A binder for this target, a four-helix bundle protein from Bacteroidota, faced a mixed chemical surface: helices on which aromatic and aliphatic side chains lay among serines and charged groups. Covering such a surface means displacing water from polar and nonpolar atoms alike. All structures and binding changes described here were predictions of a computational model, not experimental observations.

Target sequence: MHNFRQLQIWKEGMAIAKATYLLINILPSKEKFGLISQISRCAVSVPSNVAEGSSRSSNKEFGHFLSIALGSLFELETQLLLSADLGFLTSEHIESLLTEIIQLQKKISTFKKTLI

Starting minibinder, 91 residues: DDEEIGELFYLFGILYIDMALDDFPNAKGLKKLRKEIKKAIKNKDFALKNVVKAYKKLVKIMKKIPGIEPSLIDDTKDTLRFVKFLERHEQ

In silico complex, binder last:
């Protein structure tokens, strides 16, 4: 069993969840409420699936949970871009967070390949 | 660390409560739990077992609100499952 708290991909997932919460918290309007729900779900899902996958005994199971975390990162990226297109967020609001999300997508993809 | 994790998930709990209060502003159970969580945050009482207890209360309250969005209950339950996982793997 691996200590997931020491995994860089888990730490980055938690950092993304925190940054996402802070971003959502500065939004001024409840008209954005449904999209906020979807964004917060994706943000929590990333570190949750990394941690849960790391607790499994097989690399195949770990890889499956990493695929779920990766899907959540792509969904989060899409939802942040959609929020900007709809005028709920500015490009300045999401730029730093998007960079972190895209970097973690690449790290999880690479890490997953090491499990094959 | 577990204190930063506890604080973060209390804050997500407040987010879920505020989503529900937007549609149900007179939900006294939600207002009471919100105040309880705010007090825990102010006092830095971030033990994961207490965060789990707060989430269990939140799910129970939400299930009793007619017309509440099922997806909000599901999101809250998913977060509860993750916090319970973190609590079981606490150092």
């Amino acid at each position: 069993m691996h200590n997931f708290r020491q995994l860089q991909i888990w730490k980055e997932g938690m950092a993304i969840a925190k940054a996402t919460y802070l971003l959502i918290n500065i939004l001024p309007s409840k008209e954005k409420f449904g999209l906020i729900s979807q964004i917060s779900r994706c943000a929590v899902s990333v570190p949750s699936n990394v941690a849960e996958g790391s607790s499994r005994s097989s690399n195949k199971e770990f890889g499956h949970f990493l695929s779920i975390a990766l899907g959540s990162l792509f969904e989060l990226e899409t939802q942040l871009l959609l929020s900007a297109d709809l005028g709920f967020l500015t490009s300045e609001h999401i730029e730093s967070l998007l960079t972190e999300i895209i970097q973690l997508q690449k790290k999880i993809s690479t890490f997953k390949k090491t499990l094959i | 660390d577990d204190e930063e994790i506890g604080e973060l998930f209390y804050l997500f709990g407040i987010l879920y409560i505020d989503m529900a209060l937007d549609d149900f502003p007179n939900a006294k159970g939600l207002k009471k739990l919100r105040k309880e969580i705010k007090k825990a945050i102010k006092n830095k009482d971030f033990a994961l077992k207490n965060v789990v207890k707060a989430y269990k209360k939140l799910v129970k309250i939400m299930k009793k609100i007619p017309g509440i969005e099922p997806s909000l209950i599901d999101d809250t339950k998913d977060t509860l499952r993750f916090v319970k996982f973190l609590e079981r793997h606490e150092q």

The binder met the target with its first and fourth helices. Each substitution was made in the incumbent, the best design up to that point.

## Design 1: D18N

D18N, in the binder's first helix, was predicted to leave the stability of the complex essentially unchanged. Neither aspartate nor asparagine made a lasting contact with the target, so removing the charge broke no direct interaction. The binder's M19 lost touch with target F33 at no evident cost, and the starting design remained the incumbent.

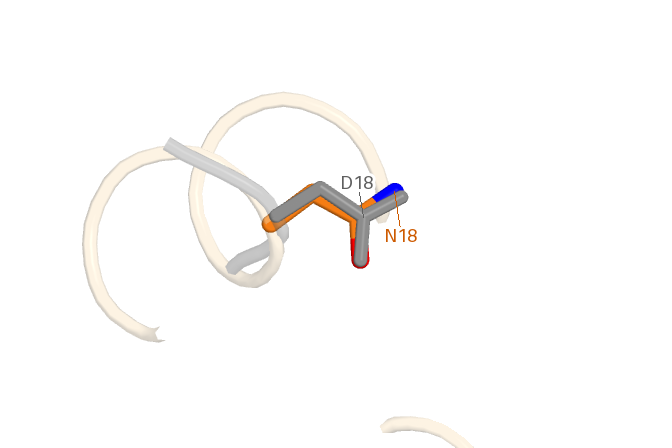
D18N, with the old side chain gray and the new one orange; target residues, blue in close-ups, were too distant to draw here. In every panel, a dashed line is a polar contact in that particular model; the text counts only contacts that most of the models share.

## Design 2: L11K

Also in the first helix, L11K was predicted to stabilize the complex. Leucine had rested against target Y21, and lysine did the same. Its methylene chain can cover an aromatic ring while its amino group stays in water, which may have suited a partly exposed position, although the unchanged contact did not itself explain the gain. K11 was carried forward.

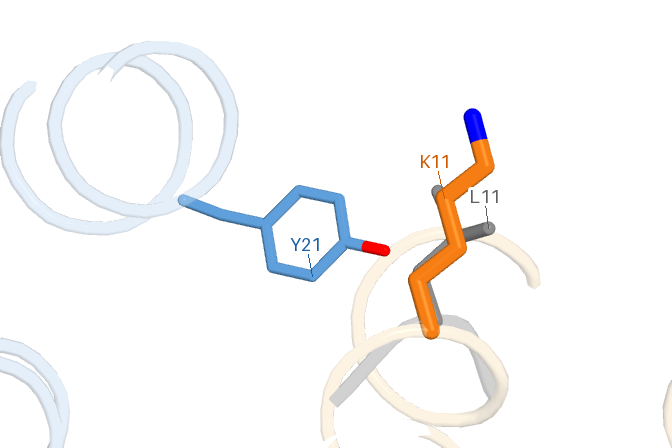
L11K beside target Y21.

## Design 3: D78L

The model predicted that D78L, in the fourth helix, would stabilize the complex further. The aspartate had no consistent partner on the target, whereas leucine reached target V44. A carboxylate is costly to shield from water beside a valine, so the gain plausibly came from exchanging it for hydrocarbon that extended the nonpolar interface. L78 joined K11 in the incumbent.

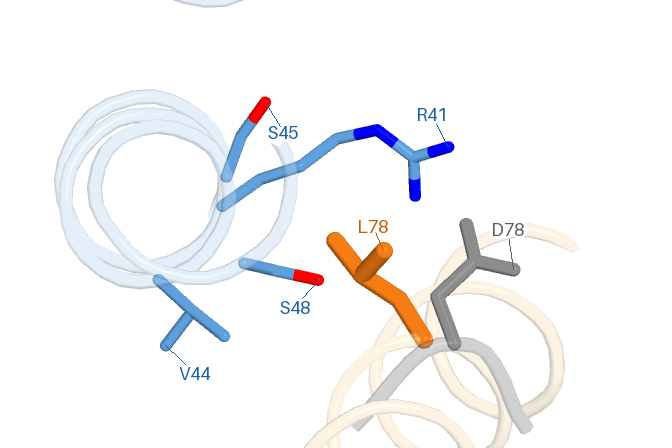
D78L with target R41, V44, S45 and S48.

## Design 4: F82M

F82M, a turn farther along the fourth helix, was predicted to destabilize the complex severely. The phenylalanine had touched target W10, M14, P47 and S48, bridging two helices. Methionine kept P47 and S48 but lost W10 and M14, and a new contact between binder I5 and target W10 did not compensate. A slender, flexible chain apparently could not fill the space of a broad ring, so F82 stayed.

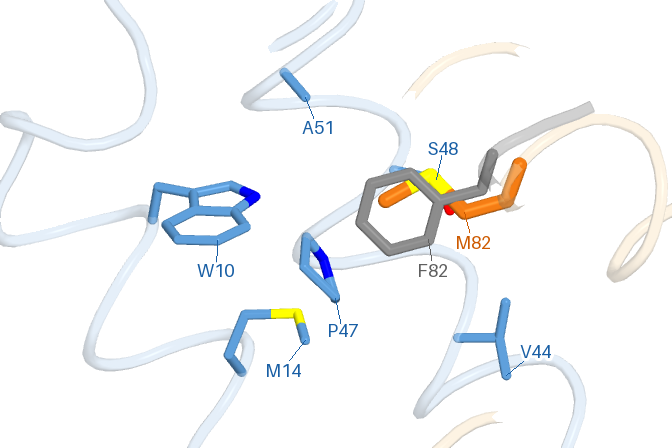
F82M among target W10, M14, V44, P47, S48 and A51.

## Design 5: L15E

A large destabilization was predicted for L15E, in the first helix, and it was discarded. Leucine had lain against target I24; glutamate instead formed a hydrogen bond with target S29 and a salt bridge with target K32, and the binder shifted position. Binder L8, F9 and F12 picked up target L22, Y21 and I24, respectively, but binder I5 and F9 left target M14, and binder D2 lost its salt bridge to target R5. Satisfying the new charge seemed to come at the expense of the helix's original seating.

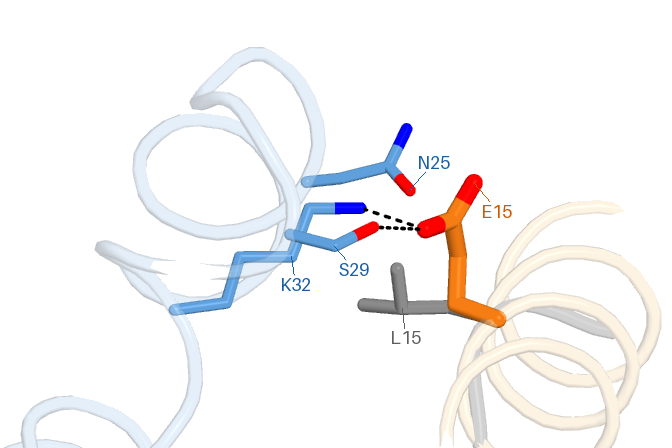
L15E, with the old binder laid onto the new pose, near target N25, S29 and K32.

## Design 6: F82I

F82I was predicted to destabilize the complex greatly. Where phenylalanine had spanned target W10, M14, P47 and S48, the isoleucine variant could not be placed reliably, so its contacts could not be interpreted. Isoleucine is shorter and branches close to the backbone. Together with methionine, it suggested that this position needed the ring's size and shape as well as hydrophobicity. The incumbent kept F82.

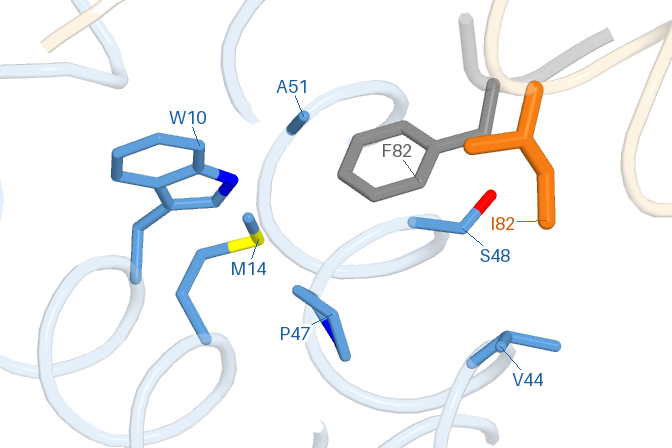
F82I with target W10, M14, V44, P47, S48 and A51.

## Design 7: D75N

D75N, in the fourth helix, was predicted to stabilize the complex. Aspartate had hydrogen-bonded to target S37 and leaned against target R41, forming a salt bridge. Asparagine gave up R41, kept a hydrogen bond to S37 and added one to that serine's backbone. An amide can donate hydrogen bonds, as a carboxylate cannot, and is cheaper to remove from water; these advantages may have outweighed the lost ion pair. N75 was retained alongside K11 and L78.

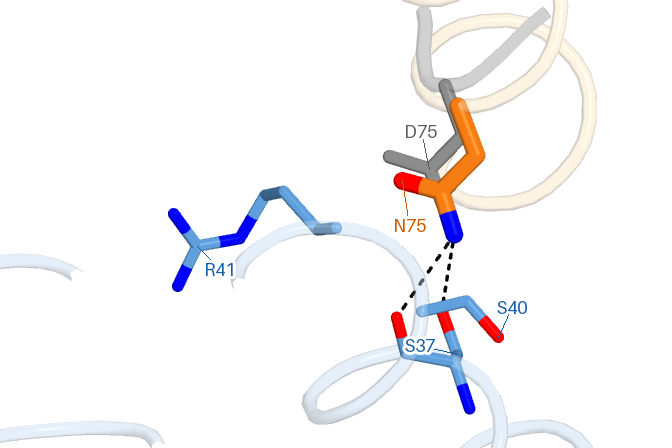
D75N beside target S37, S40 and R41.

## Design 8: D22E

Predicted stability hardly moved with D22E, in the first helix. Aspartate had sat against target K32 in a salt bridge, while the longer glutamate hydrogen-bonded to target S29 instead. One polar interaction apparently replaced another of similar worth, and the incumbent stood.

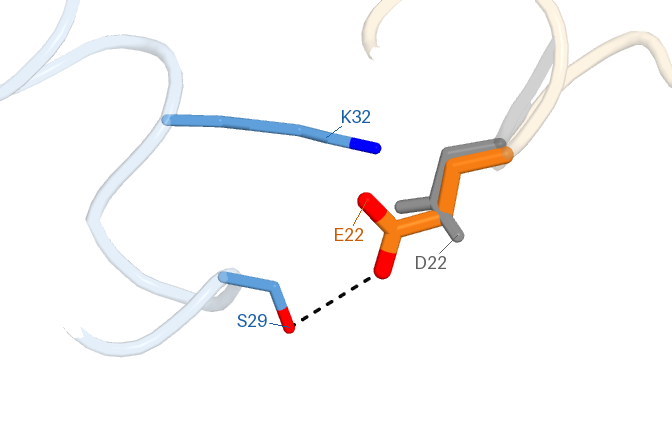
D22E with target S29 and K32.

## Design 9: E69K

The charge reversal E69K, in a binder loop, was predicted neither to stabilize nor to destabilize the complex appreciably. Both side chains touched target F33, presumably through their methylene groups, which would make the terminal charge secondary. The salt bridge from binder D23 to target K32 disappeared without a clear penalty. E69 remained.

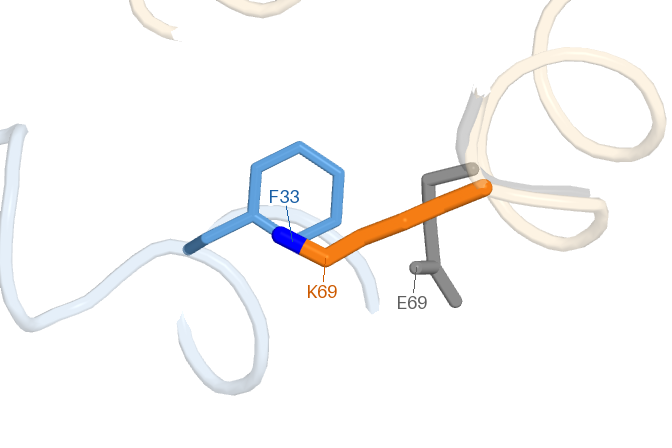
E69K next to target F33.

## Design 10: H89N

H89N, near the end of the fourth helix, was neutral in the prediction and was not adopted. Asparagine preserved both the histidine's contact with target F4 and its backbone hydrogen bond with target R5. Neither interaction appeared to require an imidazole ring.

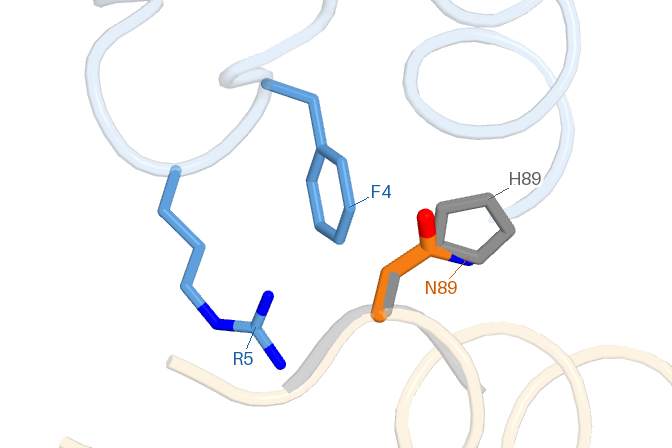
H89N with target F4 and R5.

## Design 11: A27D

With A27D, the modelled complex was about as stable as before. This binder loop position had no persistent target contact as either alanine or aspartate, so the added charge probably just faced water. The incumbent was unchanged.

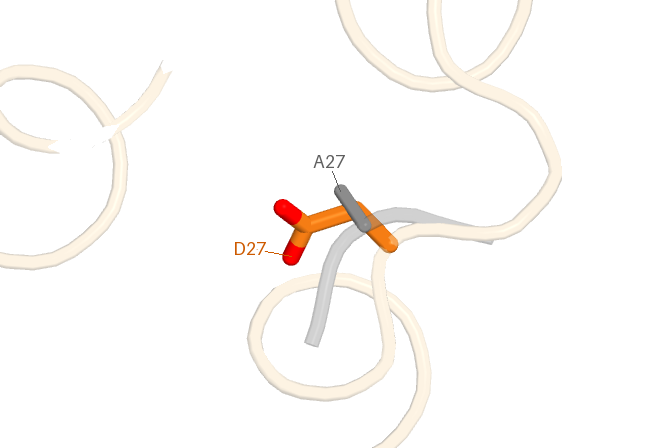
A27D, with no target residue near enough to draw.

## Design 12: E4D

E4D, early in the first helix, made no appreciable difference to predicted stability. The substitution shortened the side chain while conserving its charge, and neither version engaged the target steadily, leaving little to gain or lose. The binder kept E4.

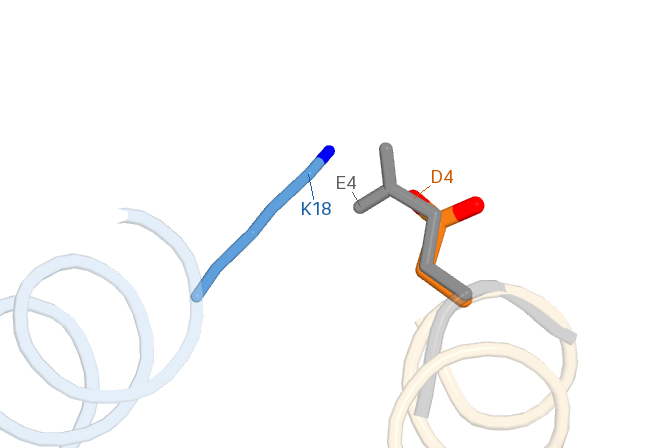
E4D and target K18.

## Design 13: L72S

L72S, in the fourth helix, was predicted to leave the complex about as stable as the incumbent's. Serine lost the leucine's contact with target F33, and target K32 lost its contact with binder M19 and its salt bridges to binder D22 and D23. Meanwhile binder L15 reached target I36, and binder N75 reached target R41. Either these changes balanced or the lost contacts were worth little. The substitution was not kept.

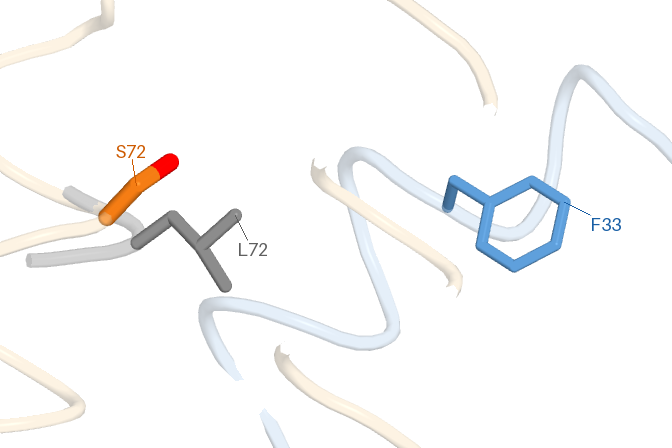
L72S beside target F33.

## Design 14: Q91T

At the binder's C terminus, Q91T had essentially no predicted effect and was set aside. Glutamine had only grazed target R5, and threonine found no regular partner. So marginal a contact at a chain end probably contributed little.

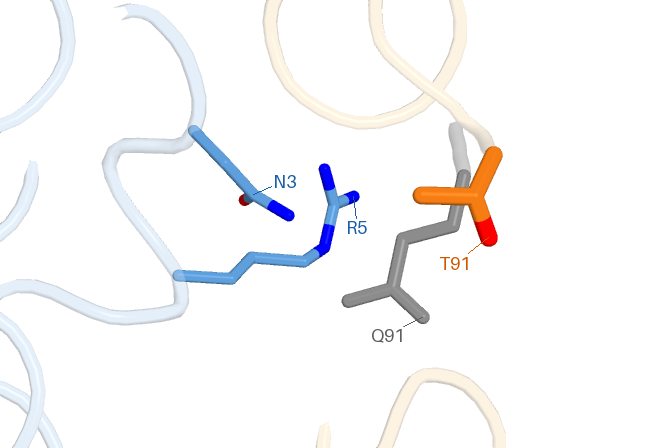
Q91T with target N3 and R5.

## Design 15: H89R

H89R left computed stability much as it was, so histidine stayed. Arginine maintained the contact with target F4 and the backbone hydrogen bond with target R5. With histidine, asparagine and arginine all behaving alike, the placement of the main chain seemed more important here than side-chain size or charge.

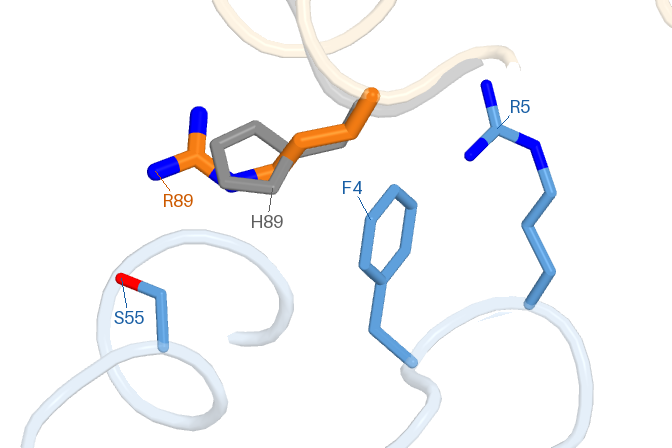
H89R with target F4, R5 and S55.

## Design 16: L72R

No real change in stability was predicted for L72R, and the incumbent held. Arginine did not maintain the leucine's contact with target F33. Binder M19 also left F33, binder D23 lost its salt bridge to target K32, and binder L78 parted from target V44. Both substitutions at position 72 implied that its leucine was dispensable. Why the loss at L78 went unpenalized was unclear, and it cautioned against crediting the D78L gain wholly to V44.

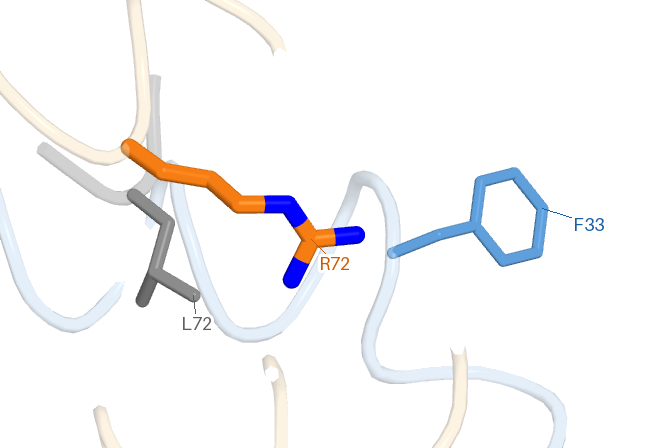
L72R beside target F33.

## Design 17: L15Q

L15Q was predicted to destabilize the complex. Glutamine retained the leucine's contact with target I24, reached target Y21 and hydrogen-bonded to target N25. The likeliest reading was that these additions did not repay the partial burial of a polar group. That fitted the heavier penalty for glutamate, whose charge is harder still to strip of water. L15 was kept.

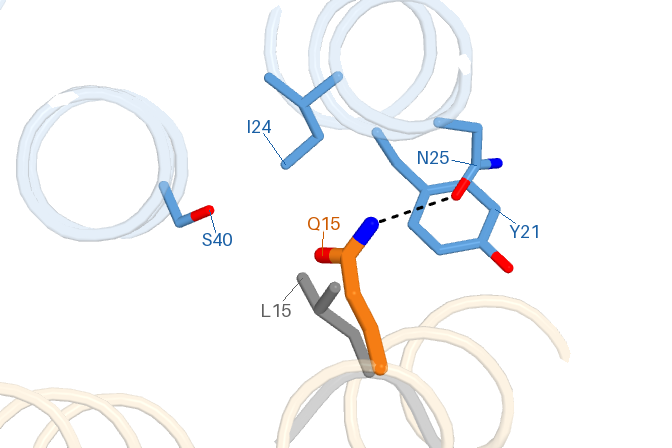
L15Q among target Y21, I24, N25 and S40.

## Design 18: L86Q

In the fourth helix, L86Q was predicted to destabilize the complex strongly and was rejected. Like leucine, glutamine touched target F4 and made a backbone hydrogen bond with target R5, and it added another hydrogen bond to R5. Elsewhere, however, binder F9 lost target M14, binder M19 lost target I36, and binder F82 lost target W10. An amide beside this aromatic cluster may have loosened the nonpolar packing of both binder helices.

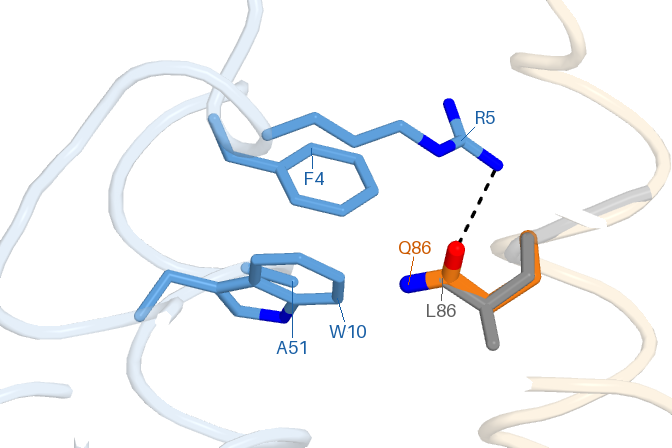
L86Q with target F4, R5, W10 and A51.

The best design overall was design 7, which carried L11K, D78L and D75N. It was predicted to form a far more stable complex than the starting binder, and its interface was modelled with confidence.

Final sequence: DDEEIGELFYKFGILYIDMALDDFPNAKGLKKLRKEIKKAIKNKDFALKNVVKAYKKLVKIMKKIPGIEPSLIDNTKLTLRFVKFLERHEQ

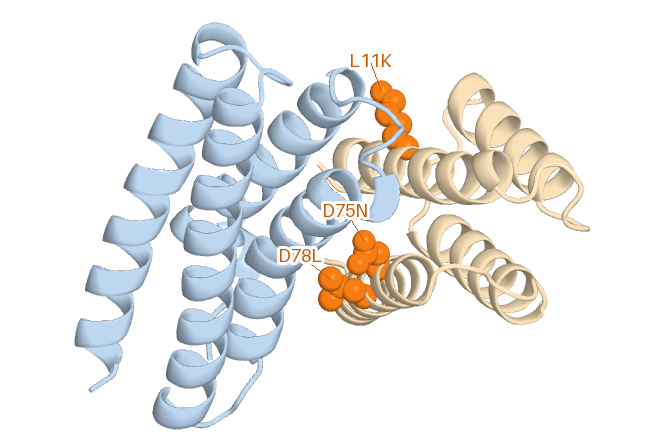
The whole final complex, with the target pale blue, the binder pale orange and the side chains changed by L11K, D78L and D75N as orange spheres.

For this target, the predictions favored a well-fitted nonpolar core: phenylalanine at binder position 82 spanning target W10, M14, P47 and S48, leucine at 86 against target F4, and leucine at 15 against target I24. They also preferred uncharged side chains to aspartates along the binder's fourth helix, with leucine at 78 lying over target R41, V44 and S45 in the final model and asparagine at 75 hydrogen-bonding to target S37. Lysine was preferred to leucine at binder position 11, beside target Y21. Binder F9, F12 and F85 also lined the interface, but their importance went untested.

Binder positions 4, 18, 22, 27, 69, 72, 89 and 91 tolerated the substitutions tried without benefiting from them. The changes to avoid, according to the predictions, were replacing the ring at 82 with a nonaromatic chain and putting polar groups at 15 or 86, even when they brought a new hydrogen bond or salt bridge.